Shaping a nanobody against a ToxN/AbiQ family toxin

The target is a ToxN/AbiQ family toxin from a type III toxin-antitoxin system of Lactococcus lactis. The site is a largely helical surface that mixes aromatic and charged side chains, with neighboring loops.

Target sequence: MDLYQAKDDYLTALKKYDSRVLVNYHGKILRPYYFLKTEIEGQQYAIPFPSPKANVRFNPFTQIYINGKDQKQGRLFLLNMIPFESQAFHKIEFKKIANDIGFKYATLLDEQKDAILKQQNIIQRKALNIYKARYNKNHYKYEMLQKNACDFKGLAQISKQYIQGNNKKNKNHLFSKQKMKVGKTWLLI

The starting binder is a 125-residue nanobody: DVQLVESGGGLVQPGGSLRLSCAASGRTSSIYVRGWFRQAPGKAREFVVAIFRGGNTFDAVSLEGRFTISRDNAKNTVYLQINSLRPEDTAVYYCASLTRGYFSNRVRPSHFDYWGQGTLVTVSS

Folding the sequences together gives this model.
Amino acid sequence: MDLYQAKDDYLTALKKYDSRVLVNYHGKILRPYYFLKTEIEGQQYAIPFPSPKANVRFNPFTQIYINGKDQKQGRLFLLNMIPFESQAFHKIEFKKIANDIGFKYATLLDEQKDAILKQQNIIQRKALNIYKARYNKNHYKYEMLQKNACDFKGLAQISKQYIQGNNKKNKNHLFSKQKMKVGKTWLLI
Amino acid sequence: DVQLVESGGGLVQPGGSLRLSCAASGRTSSIYVRGWFRQAPGKAREFVVAIFRGGNTFDAVSLEGRFTISRDNAKNTVYLQINSLRPEDTAVYYCASLTRGYFSNRVRPSHFDYWGQGTLVTVSS
Repeated sequence: MDLYQAKDDYLTALKKYDSRVLVNYHGKILRPYYFLKTEIEGQQYAIPFPSPKANVRFNPFTQIYINGKDQKQGRLFLLNMIPFESQAFHKIEFKKIANDIGFKYATLLDEQKDAILKQQNIIQRKALNIYKARYNKNHYKYEMLQKNACDFKGLAQISKQYIQGNNKKNKNHLFSKQKMKVGKTWLLI
Repeated sequence: DVQLVESGGGLVQPGGSLRLSCAASGRTSSIYVRGWFRQAPGKAREFVVAIFRGGNTFDAVSLEGRFTISRDNAKNTVYLQINSLRPEDTAVYYCASLTRGYFSNRVRPSHFDYWGQGTLVTVSS
């Protein structure tokens, strides 16, 4: 299991459709995502970490503490999950983070990864429950979810269009070069 | 309160491969980092590779990726796979663990709390 960062052009495309899509941070530290292995209606999703400075009250229905109830270890924001596609994300590489930012942040990410691994089933169940509730008019949280949760189904269609656009671009070039952003650095893959 | 036991050392020909094992016992749930060091005759103990609890790894750049760490959590064991062995890889290989703490920019023996006895790897024709 690895943590990921969304490409800025992907987030831009999604956010044009749904303003609830979160953007990347400014500077060296970028927003991590946890990628769900289990599909929801044929689509994989990635769940964002909040901003380190987020002053949002904990909600056990829509949020999951990454490691116990320690707010310093962070949370997962289920309402803002977005479609996961490998072409739309960069894998966060531990060695690169340790060298470019520092071991303190790199070890925090490793601890968060370990804590997430221990609760993957709970995260997958809650993500599915939020997805189902988002479109169920009879759910007691329906009105709150309608206002605050991303349109997961609509975003999945935008994601497919983004991938189709990338595939056409790659097919039209003689050499295909892929880059991954870690902080300000791009890596050739 | 953690005990480490290495195994798998021996005599190997240049270009060969070897897999070292390090079994941990005691309070293993508290271990945050497991790693390998080596000490050639007359030289200082040097860092080889480490694995963190979350599964991330970090290796010494000078070893050109020839050293790979892996783990079996059910057996509380880490492995060191050594490929394309060279005579200069001849050393005593040590397993080490860190229960909790932070690294500076460089990995050093003083960062680690517990050590195994070492296992000798000799690379010779």

Residues are numbered sequentially along each chain, not by an antibody scheme, and CDR1, CDR2 and CDR3 are the nanobody's binding loops. All structures and outcomes here come from computation, not experiment. Each step mutates the running best, initially the starting design, and is compared with it. Mutations always refer to the binder.

Problem 1. What happens when F52V replaces an aromatic ring in CDR2 with a small, branched side chain?

Solution. The variant ranks worse and is dropped. Binder Phe52 rests against target Phe94, Thr107 and Asp110. With valine, the binder cannot be placed reliably, so its new contacts are unknown. Valine is probably too short to span that patch.

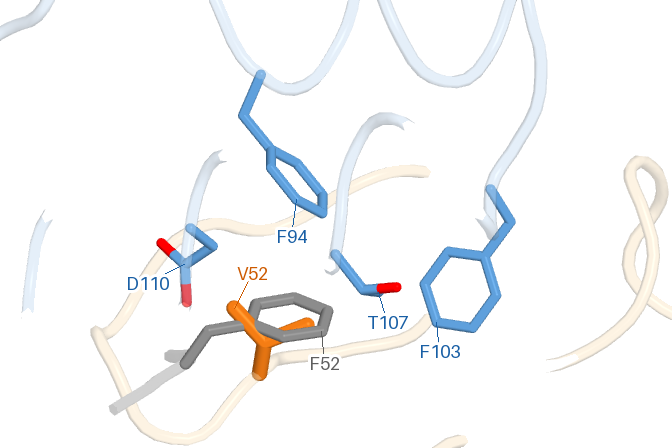
F52V, with the old side chain in gray, the new one in orange, and target Phe94, Phe103, Thr107 and Asp110 in blue. Dashes in these pictures mark polar contacts in a single prediction; some don't hold up in repeat predictions, and the text doesn't count them.

Problem 2. N56Q lengthens an amide in CDR2, and F103Y adds a hydroxyl to a CDR3 ring. How does the pair fare?

Solution. Predicted affinity decreases, and neither mutation is kept. Binder Asn56 lies against target Phe94 and hydrogen-bonds to Asp110, while binder Phe103 touches the target's own Phe103. The variant's position is uncertain. A longer amide might overshoot its partner, but either mutation could be responsible.

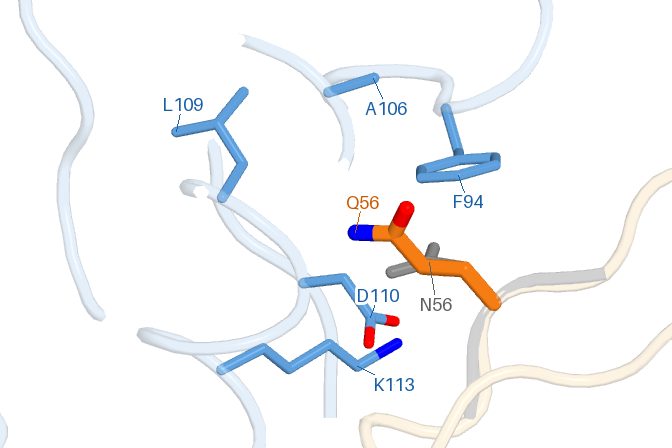
N56Q laid onto the earlier design's pose, near target Phe94, Asp110 and Lys113.

Problem 3. G54K puts a long, positive side chain into CDR2. What follows?

Solution. This design ranks worse and is set aside. Binder Gly54 hydrogen-bonds through its backbone to target Asp110. Lysine might seem a natural partner for that acid, yet no dependable pose emerges. It may be too large for a spot where the backbone comes so close to the target.

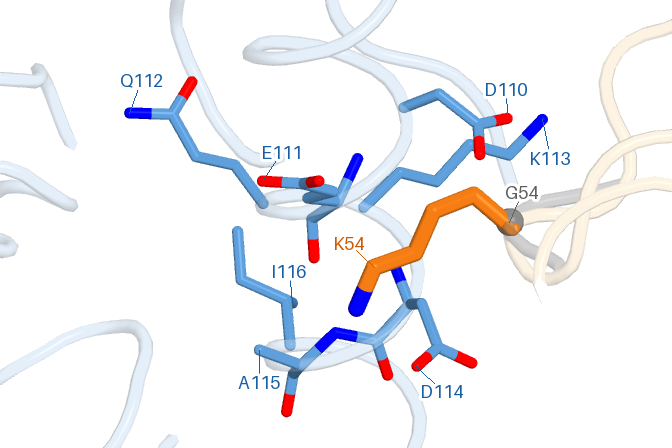
G54K laid onto the earlier design's pose, near target Asp110, Lys113 and Asp114.

Problem 4. What about an acid at that position, G54D, together with S104G in CDR3?

Solution. The pair ranks worse, leaving the starting design in place. Binder Ser104 only grazes target Phe103, and the variant's contacts cannot be read with confidence. Aspartate beside target Asp110 could be repelled, and glycine could loosen CDR3; this step cannot separate the two.

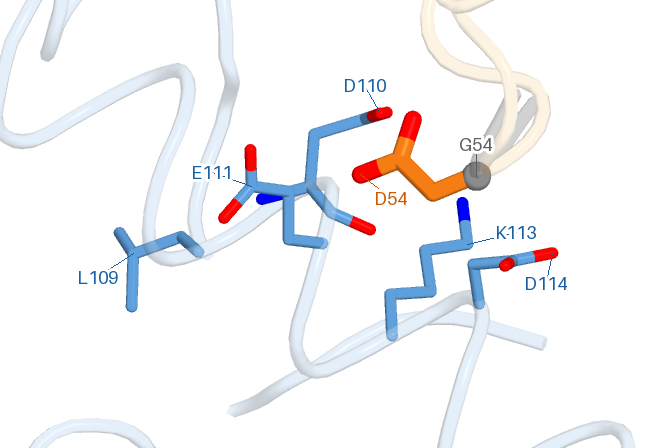
G54D laid onto the earlier design's pose, near target Asp110, Lys113 and Asp114.

Problem 5. V107P introduces proline into CDR3. Which way does the ranking move?

Solution. Predicted affinity increases, and this becomes the running best. Binder Val107 makes no consistent contact, whereas Pro107 sits against target Phe103. Binder Arg53 also gains a backbone hydrogen bond to target Asp110, and binder Phe58 reaches target Ala98. Proline restricts the backbone and pairs well with aromatic rings, so it may both steady the loop and cover a nonpolar surface.

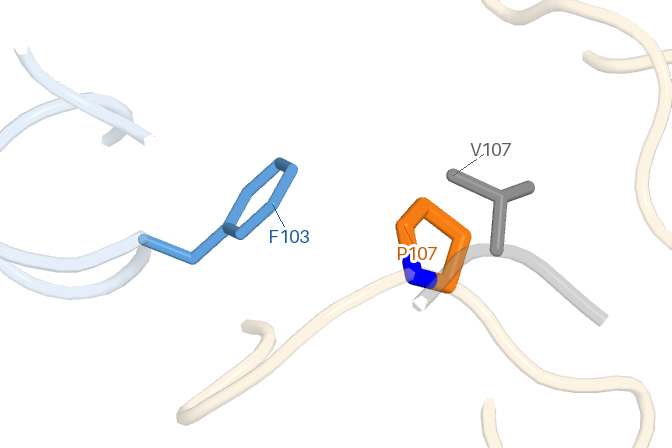
V107P beside target Phe103.

Problem 6. F58L in CDR2 and Y102A in CDR3 each remove an aromatic ring. What is the result?

Solution. The design ranks worse, so both are left behind. Binder Leu58 retains contact with target Ala98 and Phe103 but loses Lys95. Binder position 102 shifts from target Lys104 to Phe103, and nearby CDR3 residues gain backbone hydrogen bonds. However, binder Tyr32 loses its hydrogen bond and packing with target Thr107, and binder Asn56 packs less against Asp110. These losses may outweigh the gains, though neither mutation can be singled out.

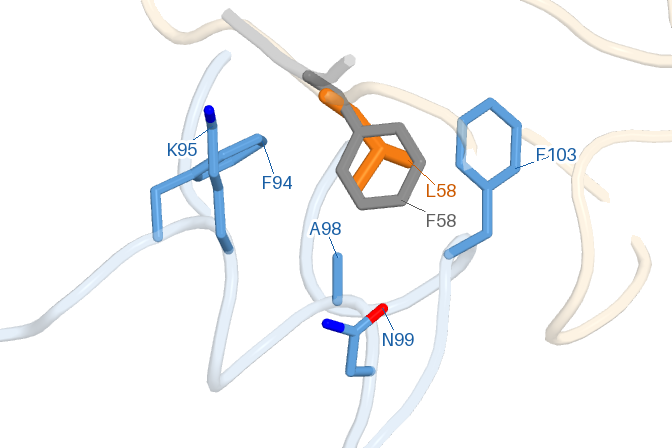
F58L among target Phe94, Lys95, Ala98 and Phe103.

Problem 7. How does the binder respond to two new acids, R53E in CDR2 and F103D in CDR3?

Solution. Predicted affinity decreases sharply, and the pair is discarded. Binder Arg53 lies against target Asp114 and bonds through its backbone to Asp110, though it is also near positive Lys118. The variant has no trustworthy pose. Glutamate would face target acids, while aspartate would put a charge against target Phe103; either could be costly.

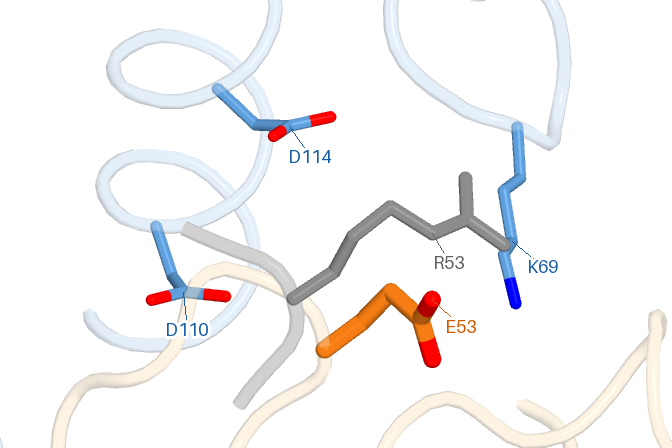
R53E with target Lys69, Asp110 and Asp114.

Problem 8. G54Q adds a neutral, polar side chain to CDR2, while F103L makes a CDR3 residue aliphatic. Where does this rank?

Solution. It ranks far worse and goes no further. In the running best, the backbone of binder Gly54 bonds to target Asp110 and Lys113, and binder Phe103 meets the target's Phe103. The variant cannot be positioned with confidence. Crowding at 54 would fit the lysine result, but the lost ring may also matter.

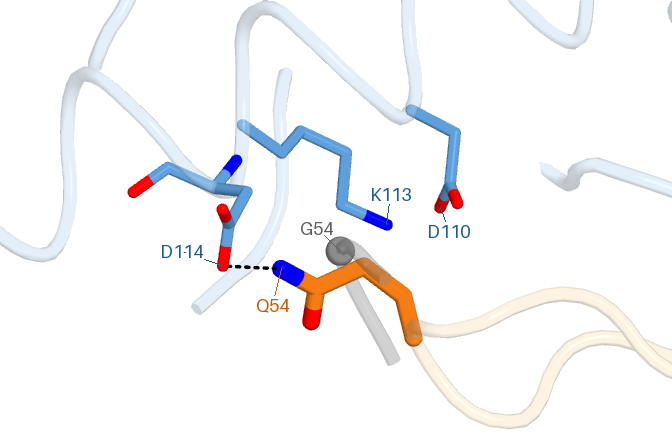
G54Q with target Asp110, Lys113 and Asp114.

Problem 9. G54A adds a methyl group, and N56D turns an amide into an acid. What do these CDR2 mutations do together?

Solution. The design ranks better and takes over as the running best. Binder Ala54 keeps the backbone bond to target Asp110, loses the one to Lys113, and nestles against both residues and Asp114. Binder Asp56 trades its hydrogen bonds to Asp110 for a salt bridge with Lys113, while still touching Phe94. A snug methyl and a new charge pair plausibly outweigh the like charge of Asp110 nearby and binder Tyr32's lost packing on target Thr107. Their separate shares are unknown.

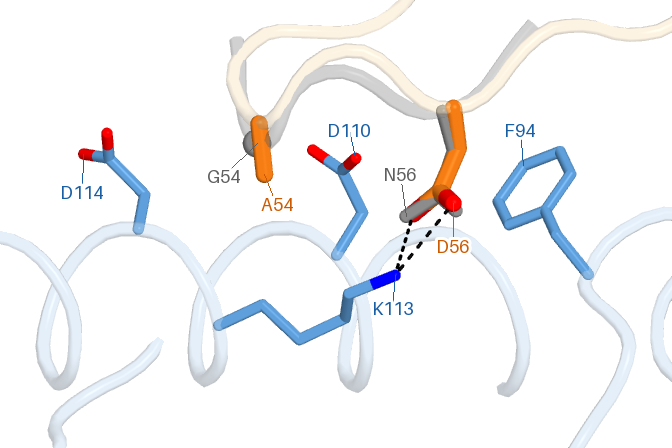
N56D and G54A with target Phe94, Asp110, Lys113 and Asp114.

Problem 10. What does F52L do, keeping a sizeable hydrophobic side chain in CDR2?

Solution. There is a large decrease in predicted affinity, so phenylalanine stays. Binder Phe52 now touches target Phe94, Phe103, Thr107 and Asp110, whereas leucine yields no reliable placement. Taken with valine, this suggests that hydrophobicity alone is insufficient and the broad, flat ring matters.

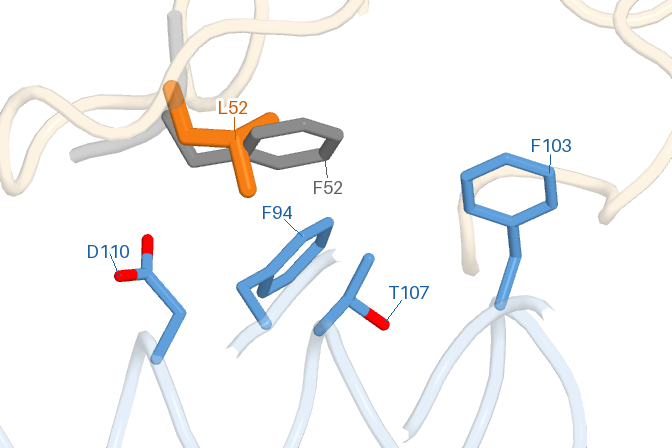
F52L with target Phe94, Phe103, Thr107 and Asp110.

Problem 11. D59F replaces a CDR2 acid with a ring, and Y102M replaces a CDR3 ring with a flexible chain. How do they compare with the running best?

Solution. The ranking is about the same, and the mutations are not adopted. Binder Phe59 finds no lasting contact, but binder Glu64 takes over Asp59's salt bridge to target Lys95. Binder Met102 touches target Leu108 in place of Lys69 and Lys104. These exchanges may roughly cancel.

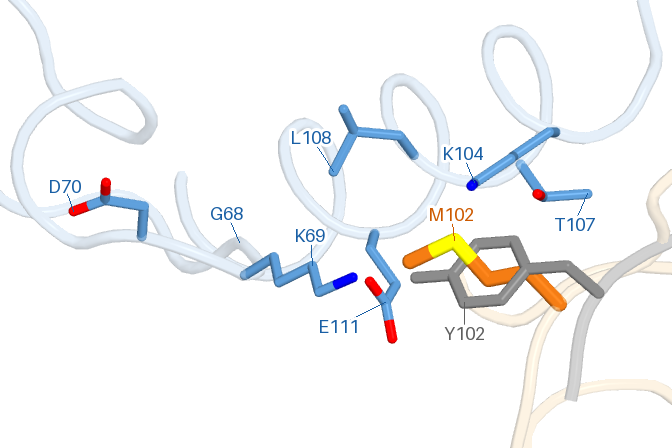
Y102M with target Lys69, Lys104 and Leu108.

Problem 12. What comes of changing two CDR2 neighbors with F58S and D59P?

Solution. The variant ranks far worse and is rejected. Binder Phe58 covers target Lys95, Ala98 and Phe103, and binder Asp59 pairs with Lys95. The new arrangement is too uncertain to read. Serine offers little nonpolar surface, and proline removes the charge and may distort the backbone, so either could contribute.

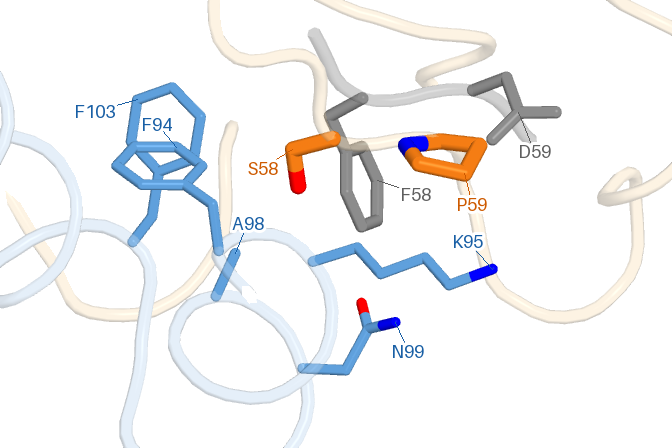
F58S and D59P with target Lys95, Ala98 and Phe103.

Problem 13. F52I tries a side chain that branches next to the backbone. What is the outcome?

Solution. Predicted affinity decreases steeply, and Phe52 is retained. Like valine and leucine, isoleucine leaves the binder without a convincing pose. The simplest inference is that none reproduces the ring's fit among target Phe94, Phe103, Thr107 and Asp110.

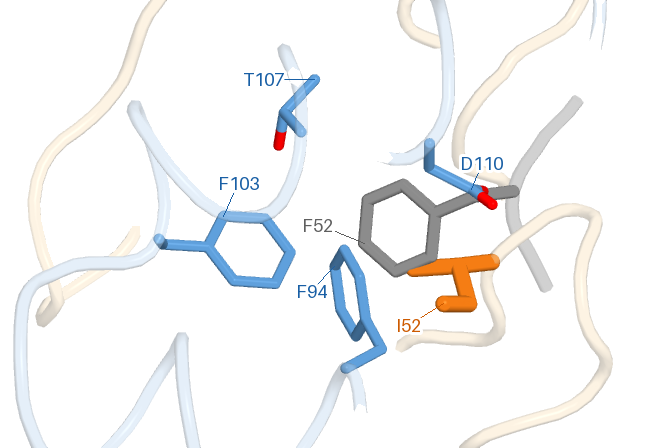
F52I with target Phe94, Phe103, Thr107 and Asp110.

Problem 14. D56G removes a CDR2 side chain altogether. How does the design respond?

Solution. It ranks far worse, so Asp56 remains. Binder Gly56 makes a backbone hydrogen bond to target Asp110, and binder Phe103 gains one to target Thr107. Gone are the salt bridge with Lys113 and the packing against Phe94 and Asp110. The aspartate's contacts appear to be worth more than relief from its like-charged neighbor, though added flexibility may also hurt.

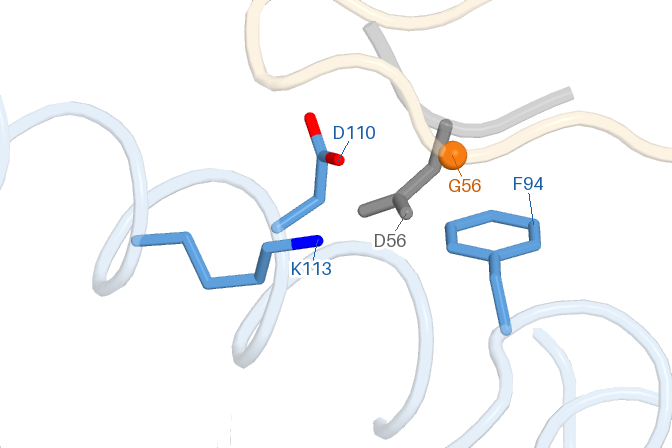
D56G with target Phe94, Asp110 and Lys113.

Problem 15. What if D56Y places a large ring there, alongside F103L in CDR3?

Solution. Predicted affinity decreases greatly, and neither is carried forward. No clear pose is found. Tyrosine cannot reproduce binder Asp56's salt bridge to target Lys113 and may crowd the site. Binder Phe103, which touches target Phe103 and shares a backbone hydrogen bond with Lys104, changes too, so the cause is unresolved.

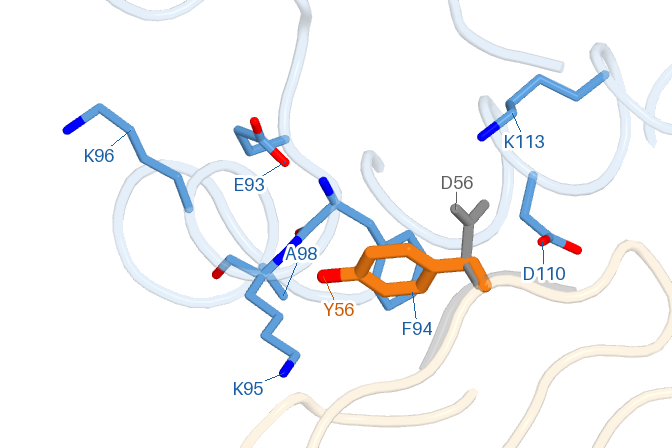
D56Y laid onto the earlier design's pose, near target Phe94, Asp110 and Lys113.

Problem 16. Y32K exchanges a CDR1 ring for a positive charge. What is the effect?

Solution. Predicted affinity increases, giving a new running best. Binder Tyr32 leans against target Lys69 and Glu111, whereas Lys32 forms a salt bridge with Glu111. Although binder Asp56 loses its packing against target Asp110, the single mutation suggests that this spot prefers a complementary charge to an aromatic contact.

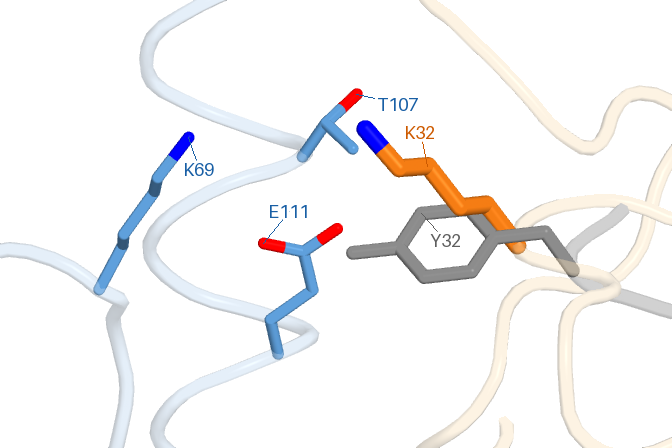
Y32K with target Lys69, Thr107 and Glu111.

Problem 17. How does the ranking change with K32N in CDR1 and G55T in CDR2?

Solution. The design ranks far worse, and both mutations are abandoned. Its placement is unreliable. Short, neutral asparagine cannot replace binder Lys32's salt bridge to target Glu111. Binder Gly55 only brushes target Asp110, but threonine could strain the loop, so either mutation may be at fault.

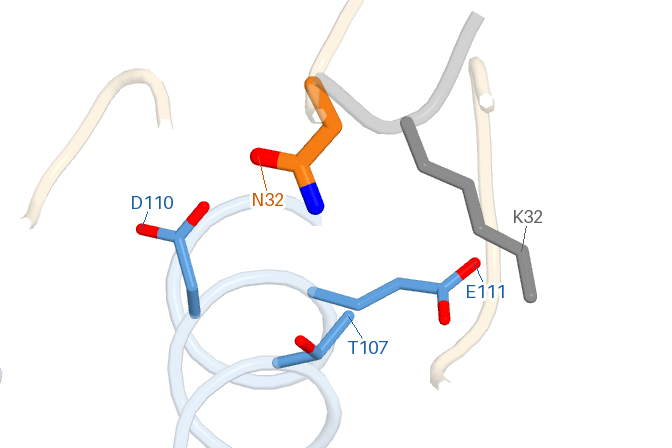
K32N with target Thr107, Asp110 and Glu111.

Problem 18. K32R changes the type of positive group in CDR1, and F58L reappears in CDR2. How does this combination fare?

Solution. It ranks better and becomes the running best. Binder Arg32 forms salt bridges with both target Asp70 and Glu111 and lies against Lys69, probably helped by its broad guanidinium group. Binder Leu58 again keeps target Ala98 and Phe103 while losing Lys95. Elsewhere, binder Val33, Asp56 and Asn105 gain contact with target Phe103, Asp110 and Gly102, respectively. Leucine is tolerated here, but neither mutation can be credited alone.

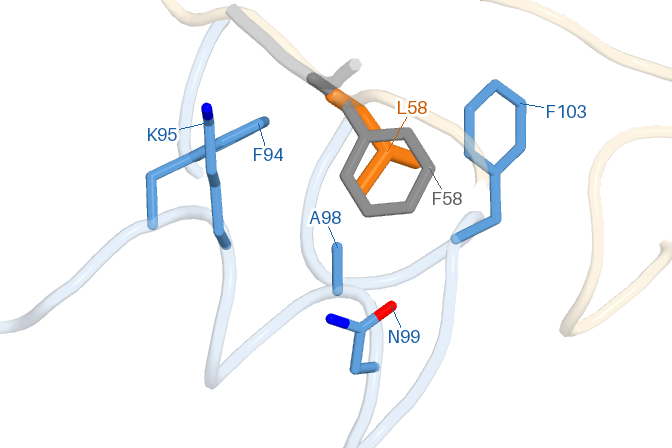
F58L among target Phe94, Lys95, Ala98 and Phe103.

The overall best design carries Y32R, G54A, N56D, F58L and V107P. It ranks far better than the start, and its interface is predicted with confidence.

Final sequence: DVQLVESGGGLVQPGGSLRLSCAASGRTSSIRVRGWFRQAPGKAREFVVAIFRAGDTLDAVSLEGRFTISRDNAKNTVYLQINSLRPEDTAVYYCASLTRGYFSNRPRPSHFDYWGQGTLVTVSS

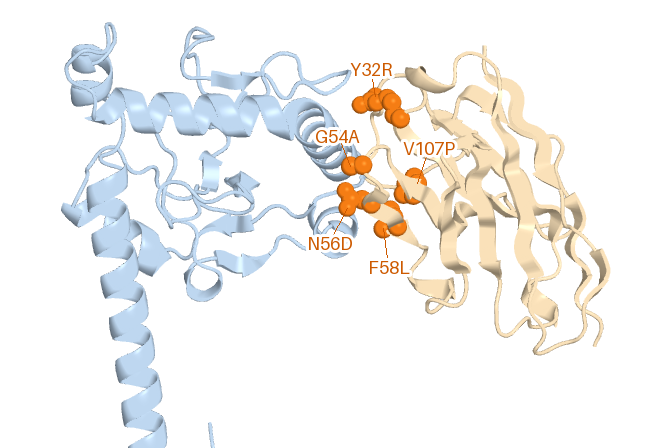
The final complex, with the target in pale blue, the binder in pale orange, and side chains that differ from the start as orange spheres.

For this target, the predictions favor a nonpolar core flanked by matched charges. Binder position 52 calls for phenylalanine against target Phe94, Phe103 and Thr107. Proline at 107 and a sizeable hydrophobic residue at 58 add cover on target Phe103, while the CDR3 backbone at 104 and 105 bonds to the target's backbone.

Around that core, the favored designs have a long, positive side chain at binder position 32 for target Glu111, with arginine also reaching Asp70. They keep binder Arg53 by target Asp114, a small alanine at 54 beside target Asp110, and aspartate at 56 for target Lys113. Binder Asp59 pairs with target Lys95, though another acid may stand in.

The predictions argue most directly against aliphatic replacements at binder position 52, lysine at 54 and glycine at 56. Other side chains larger than alanine at 54, an acid at 53, serine at 58 and replacements for binder Phe103 also appear only in lower-ranked designs, but always with a second mutation, so those cautions are less certain.